Side-chain swaps in a minibinder against a bacterial peroxidase

The site on this bacterial peroxidase posed a problem of mixed chemistry. Its helices displayed aliphatic and aromatic side chains close to charged ones, so a partner had to cover greasy surface while accommodating groups that are costly to remove from water. All structures and binding effects here were model predictions, and experiments might show otherwise.

Target sequence, possibly a single domain of the enzyme: MTGNDEPGYSLARGRNSPDLSEADSGMLHYARMLTRDPGSIQRGDIDRLRELGFGDRAVLDICQVVSYYNYVNRLADGLGVELEDWWADEDMVMTRAEFEAVTG

Starting binder sequence: GFDSEALAFHQAESLRLGVSPSEIREHNKEILAEHLADMKELLEEYDREGGSFEELYEAAKEIVKKFIRRTLETPSVILRKRYGLN

The 86-residue binder met the target with three helices and an N-terminal loop. Each mutant was compared with the template, meaning the best design up to that point, beginning with the starting sequence.

Once Glu73Lys was made, the binder was predicted to grip the target about as tightly as the template did. On binder helix 3, Glu73 had sat near the like-charged target Asp91, and lysine rested against that same aspartate. Relieving the repulsion may have mattered little because water screened the charges. The swap was not kept.

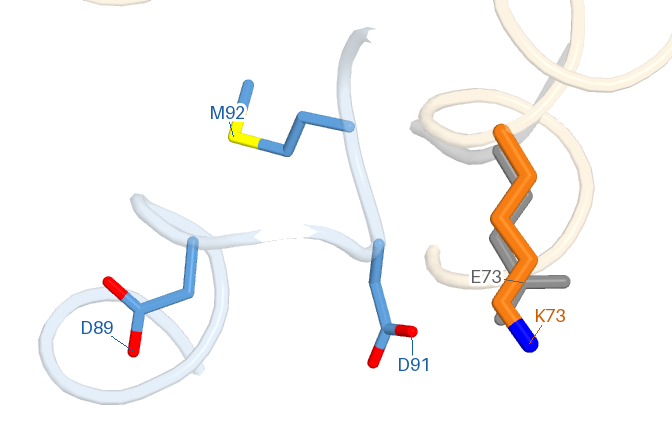
Glu73Lys, with the old side chain in gray, the new one in orange, and target Asp89, Asp91 and Met92 in blue. Only one of the repeated predictions is pictured each time, with dashes for its possible hydrogen bonds; a bond that most other predictions lack is treated as absent in the text.

The sequence containing Ala8Leu bound the target more tightly in the model. Alanine, on helix 1, had scarcely reached target Leu28 and Arg32, whereas leucine settled against Ala31 and Arg32. The larger nonpolar side chain probably filled unused space, outweighing the loss of backbone hydrogen bonds from the binder's N-terminal loop to target Asn73 and Asp77. This mutant became the template.

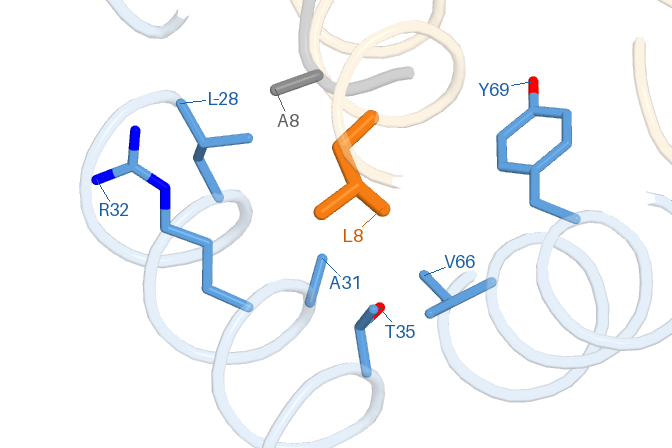
Ala8Leu beside target Leu28, Ala31, Arg32 and Thr35.

Against the target, Phe67Ser made for an essentially unchanged binder, as computed. The helix 3 ring had lain against target Tyr68, Tyr71, Val72 and Leu75, while serine only grazed Tyr68. Losing so much packing would normally be costly, and the contacts did not explain the tolerance. The template retained Phe67.

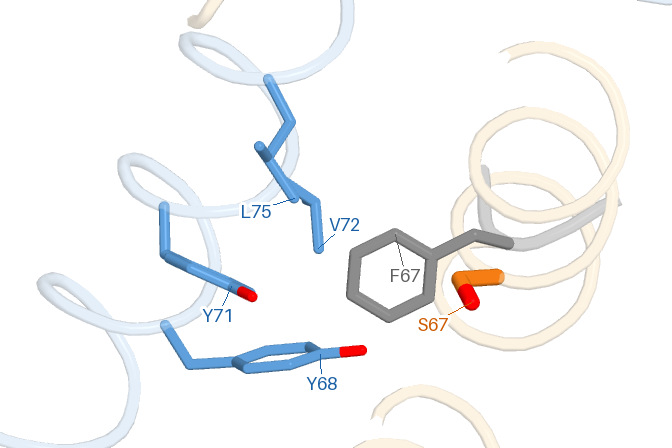
Phe67Ser with target Tyr68, Tyr71, Val72 and Leu75.

Computed against the template, Leu7Arg was strongly negative for binding. Leucine on helix 1 had nestled against target Tyr69 and Val72, but arginine found no lasting partner, and nearby binder Gln11 also lost its hold on Tyr69. A charged group is expensive to bury, which likely made arginine a poor match for this hydrophobic patch. Leu7 stayed.

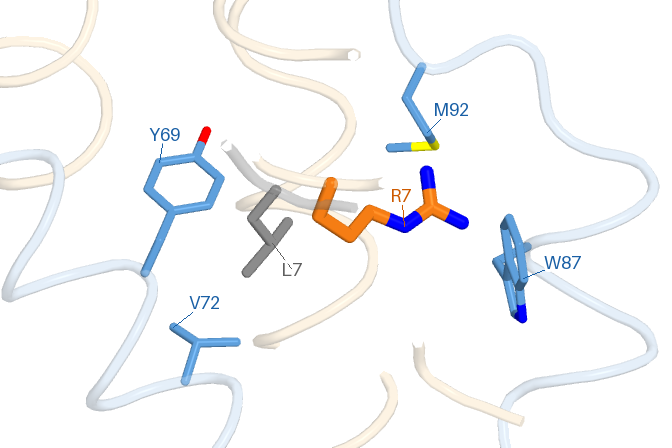
Leu7Arg near target Tyr69, Val72, Trp87 and Met92.

For Arg80Pro, the prediction was that binding went down. Arginine on helix 3 had only brushed target Met94, and proline made no stable contact, yet the binder shifted on the target. Proline lacks the amide hydrogen that a helix uses for bonding, so the harm plausibly came through the binder's backbone. The swap was dropped.

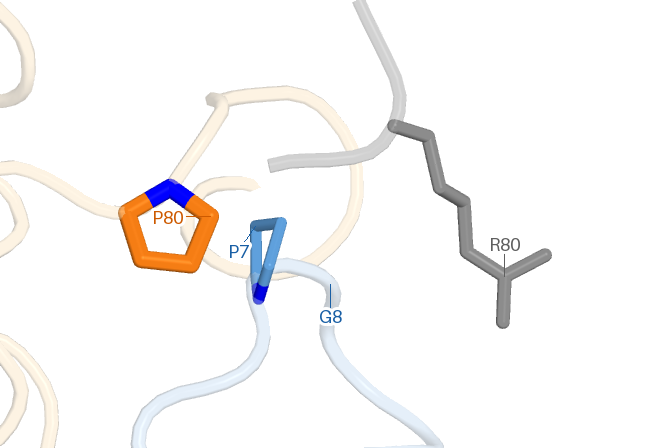
Arg80Pro near target Pro7 and Gly8, with the old binder laid onto the new pose.

With Ala60Phe and Leu79Met made together, the binder was expected to grip more loosely than the template. Both lay on helix 3. Phenylalanine leaned on the target's Leu79, which alanine had hardly reached, while methionine at the binder's own position 79 gave up contact with target Phe99. Binder Val64 also parted from target Val81. Neither swap could be blamed alone, and neither was kept.

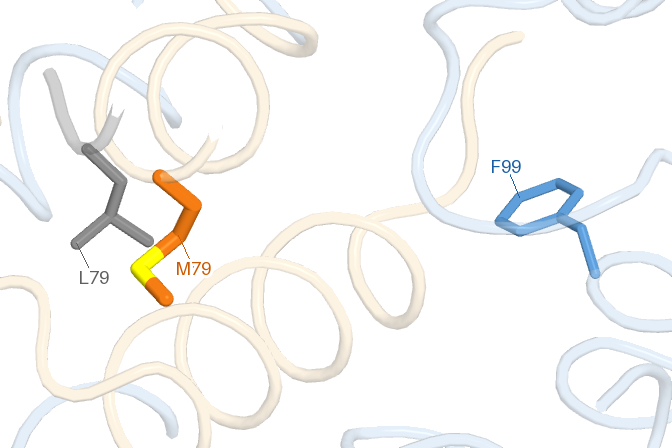
Leu79Met with target Phe99.

The mutant carrying Arg25Lys bound with much the same predicted tightness. Arginine on helix 2 had touched target Gln64. Lysine preserved that contact and added a salt bridge to target Asp61. Surface ion pairs often return little more than the cost of shedding water, which may have been the case here. Arg25 remained.

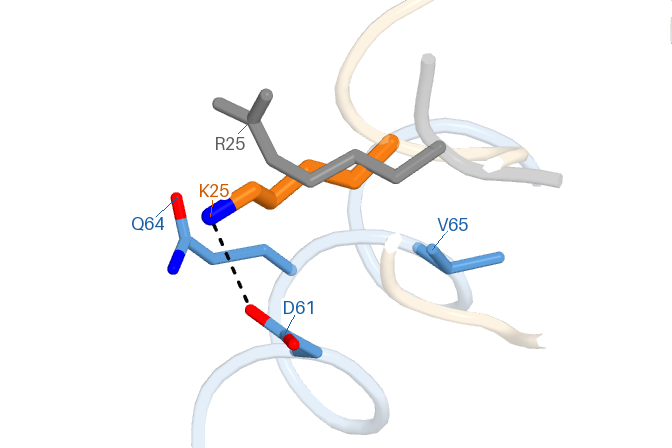
Arg25Lys facing target Asp61, Gln64 and Val65.

Pro21Ile combined with Tyr57Arg made for a better binder in the prediction. On helix 2, isoleucine retained proline's contacts with target Asp61 and Ile62 and extended to Met27 and Val65. On helix 3, arginine preserved tyrosine's hydrogen bond to the backbone of target Leu79 but lost the packing there. Fuller hydrophobic coverage by isoleucine was a plausible cause, although the pairing left the credit unresolved. Both swaps entered the template.

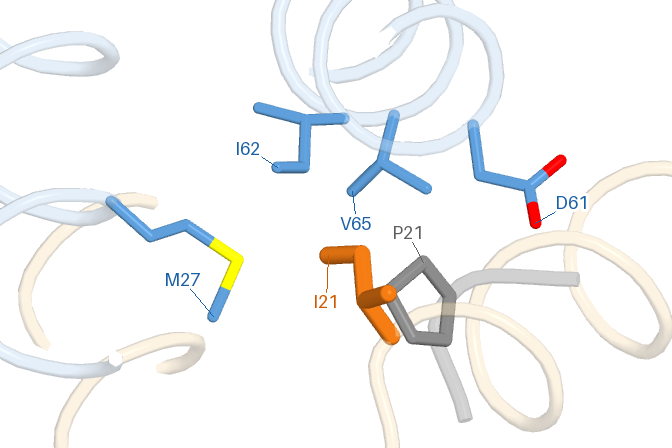
Pro21Ile among target Met27, Asp61, Ile62 and Val65.

The computed effect of Lys29Glu was positive for binding. Lysine on helix 2 had no settled target contact, and glutamate merely skimmed target Gln64, so direct contacts explained little. Elsewhere, binder Leu15 regained contact with target Asp24, while binder Lys65 lost a salt bridge to target Glu84. The charge reversal may have acted indirectly, and it was carried forward.

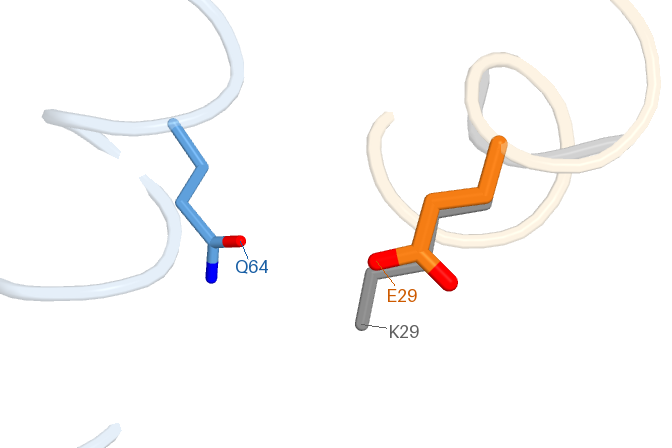
Lys29Glu near target Gln64.

The call for Ile68Met was that predicted binding stayed flat. Isoleucine on helix 3 had been at the limit of reach of target Val72, Ala76 and Val81. The longer methionine pressed against Val72, Ala76 and Trp86, but ordering its flexible chain may have cancelled the benefit. The template kept Ile68.

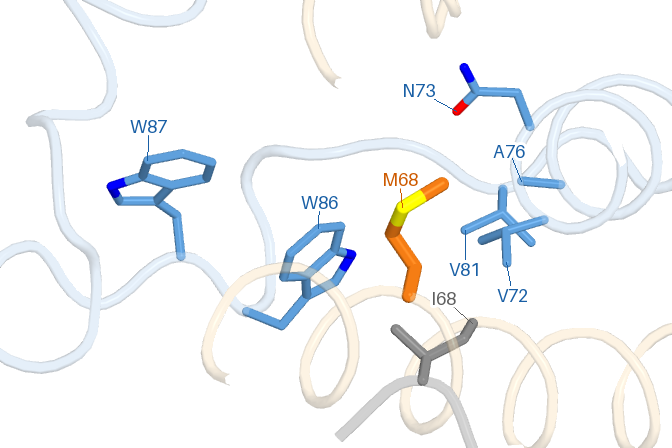
Ile68Met with target Val72, Ala76, Val81 and Trp86.

Once Leu17His was made, the modelled grip roughly matched the template's. This helix 1 position exchanged leucine's contacts with target Tyr9 and Ala12 for a histidine contact with target Phe99. One patch of packing apparently substituted for another, and the swap was not adopted.

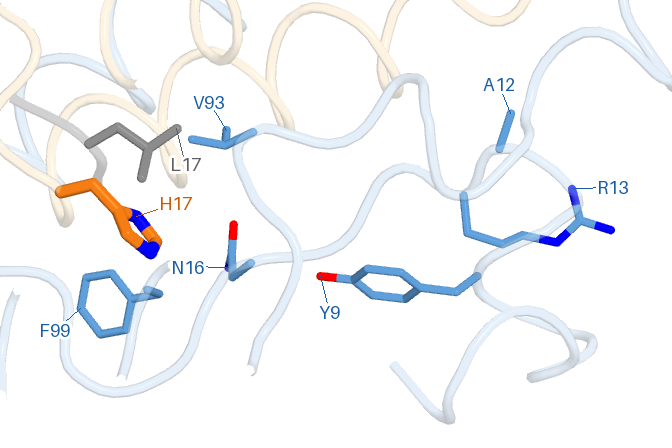
Leu17His amid target Tyr9, Ala12, Val93 and Phe99.

The sequence containing Ala12Tyr was predicted to bind about as tightly as before. The binder's small helix 1 alanine had fitted against target Leu28 and Phe99, whereas tyrosine lay on target Leu20. The extra bulk seemed to relocate the contact without improving it, so alanine stayed.

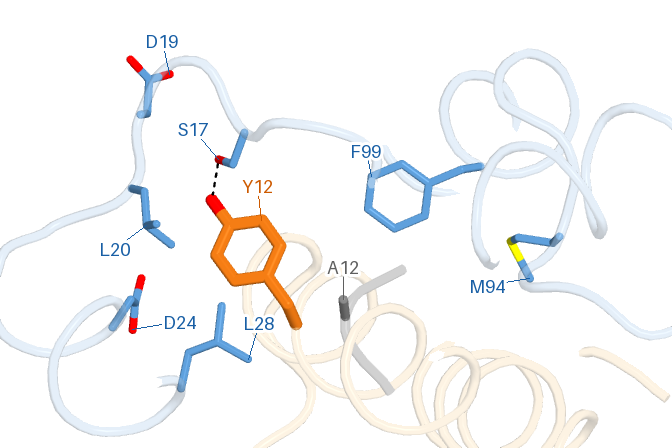
Ala12Tyr alongside target Leu20, Leu28 and Phe99.

Arg16Tyr made for a binder of similar predicted strength. Arginine on helix 1 had hydrogen-bonded to the backbone of target Pro18 and touched Leu20, Val93 and Met94. Tyrosine instead lay against target Arg96 and hydrogen-bonded to it, and the binder's pose moved. The two arrangements appeared to be of comparable value, and the template stood.

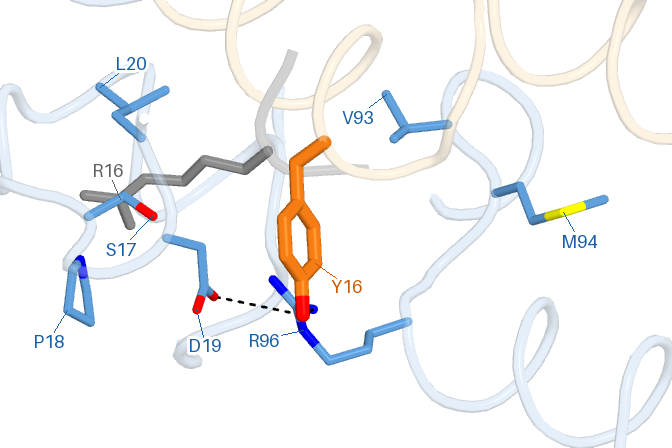
Arg16Tyr with target Pro18, Leu20, Val93, Met94 and Arg96.

Computed again on the updated template, Arg25Lys was flat for binding. This time both side chains formed the salt bridge to target Asp61, lay along Gln64 and Val65, and sat near the like charge of the target's Arg57. Either long cation could apparently do the same job, so arginine was retained.

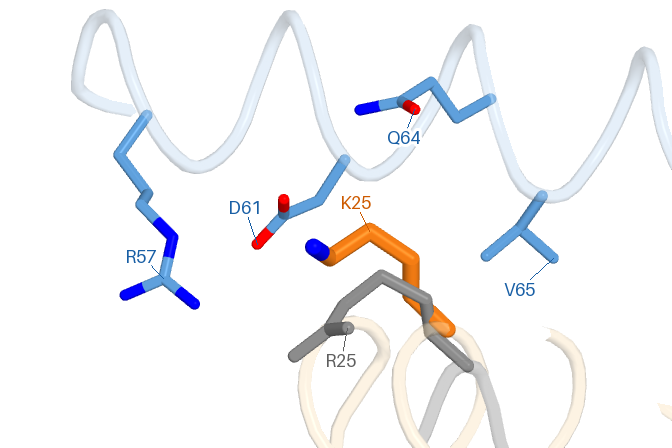
Arg25Lys beside target Arg57, Asp61, Gln64 and Val65.

For Gln11Leu, predicted binding went up. Both side chains reached from helix 1 to target Leu28 and Tyr69, so the partners stayed the same while the chemistry changed. Leucine probably covered this greasy surface without the penalty of partly burying a polar amide. Binder Ser22 lost a hydrogen bond to target Asp61, but the mutant still became the template.

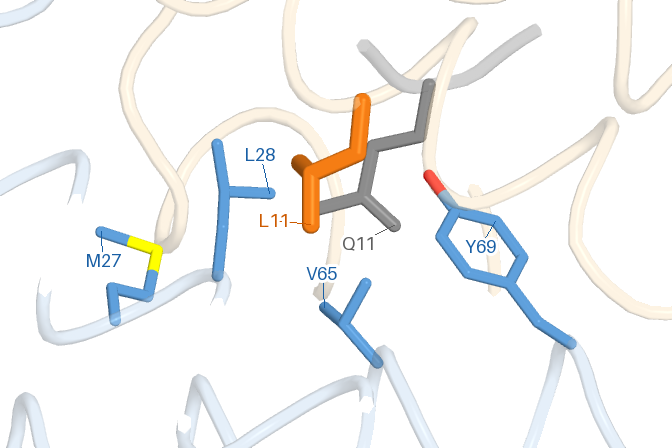
Gln11Leu among target Met27, Leu28, Val65 and Tyr69.

After Ile21Asn and Leu79Met were introduced together, the binder held the target more loosely in the model. Isoleucine had spanned target Met27, Asp61, Ile62 and Val65, while asparagine kept only Ile62. Binder position 79 had no persistent contact before or after. Lost nonpolar packing at position 21 seemed the likelier cause, though Leu79Met had also appeared in the earlier unfavorable pair and could not be cleared. Both swaps were discarded.

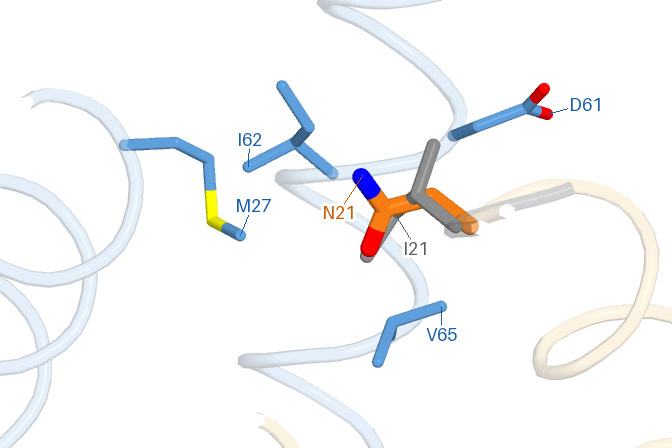
Ile21Asn facing target Met27, Asp61, Ile62 and Val65.

The mutant containing Phe9Ala bound with little change in computed tightness. In the starting design this helix 1 ring had touched target Met94 and Phe99, but in the current template it had no firm target contact, and neither did alanine. There was presumably little to lose. Phe9 remained.

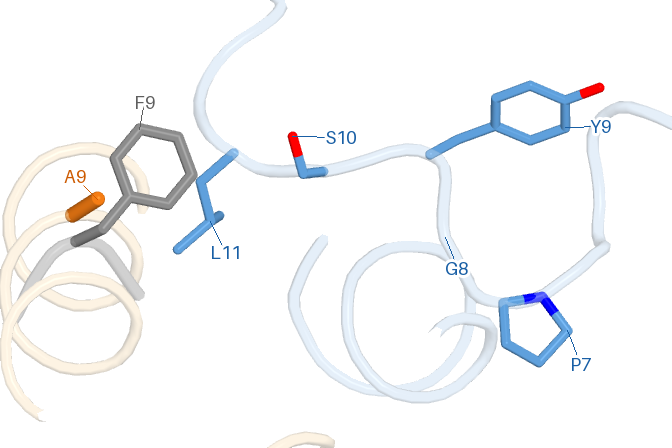
Phe9Ala near the target stretch from Pro7 to Leu11.

Against the target, Arg16Ser made for a practically unchanged binder in the prediction. In this template arginine rested only on target Leu20, and serine did likewise. Together with the tyrosine mutant, this suggested that binder position 16 depended on neither length nor charge. The swap was not taken up.

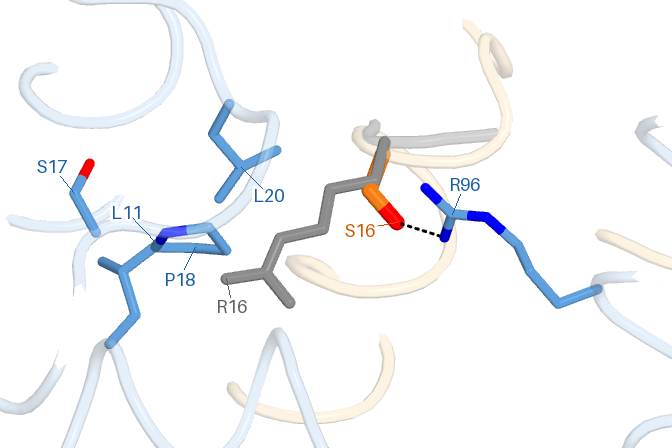
Arg16Ser with target Ser17, Pro18, Leu20 and Arg96.

The best design overall carried Ala8Leu, Gln11Leu, Pro21Ile, Lys29Glu and Tyr57Arg. It was predicted to bind far better than the start, with a confidently modelled interface.

Final binder sequence: GFDSEALLFHLAESLRLGVSISEIREHNEEILAEHLADMKELLEEYDREGGSFEELREAAKEIVKKFIRRTLETPSVILRKRYGLN

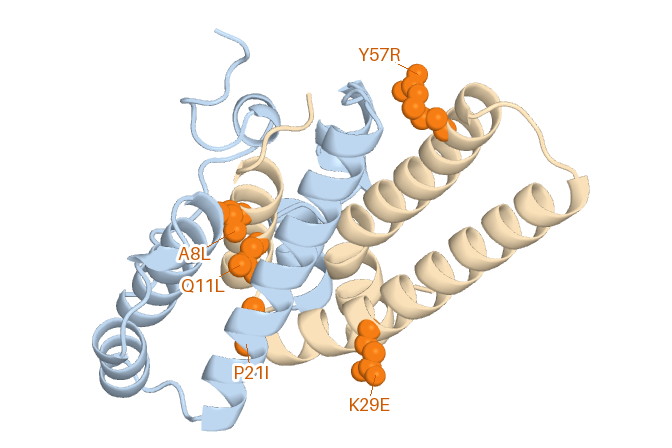
The whole final complex, with the target in pale blue, the binder in pale orange and the side chains that differ from the start as orange spheres.

The predictions chiefly favored aliphatic side chains where the binder's first two helices met the target. On helix 1, that meant leucine at position 7 against target Tyr69 and Val72, at position 8 against target Ala31, Arg32 and Thr35, and at position 11 against target Leu28 and Tyr69. On helix 2, isoleucine at position 21 suited the patch around target Met27, Ile62 and Val65, although it was tested only in paired swaps and arrived with binder Arg57, which hydrogen-bonded to the target backbone. Around this core, the model accepted arginine or lysine at binder position 25 opposite target Asp61, and it preferred glutamate to lysine at position 29 for unclear reasons.

Helix 3 covered target Tyr68, Leu75 and Val81, among others, through binder Val64, Phe67 and Thr71, yet shrinking position 67 or adding contact at position 68 hardly moved predicted binding. Binder positions 9, 12, 16, 17 and 73 likewise tolerated the swaps tried. The predictions argued against proline at position 80 within helix 3, against Met79 paired with either Phe60 or Asn21, and most strongly against a charged arginine in place of the hydrophobic Leu7.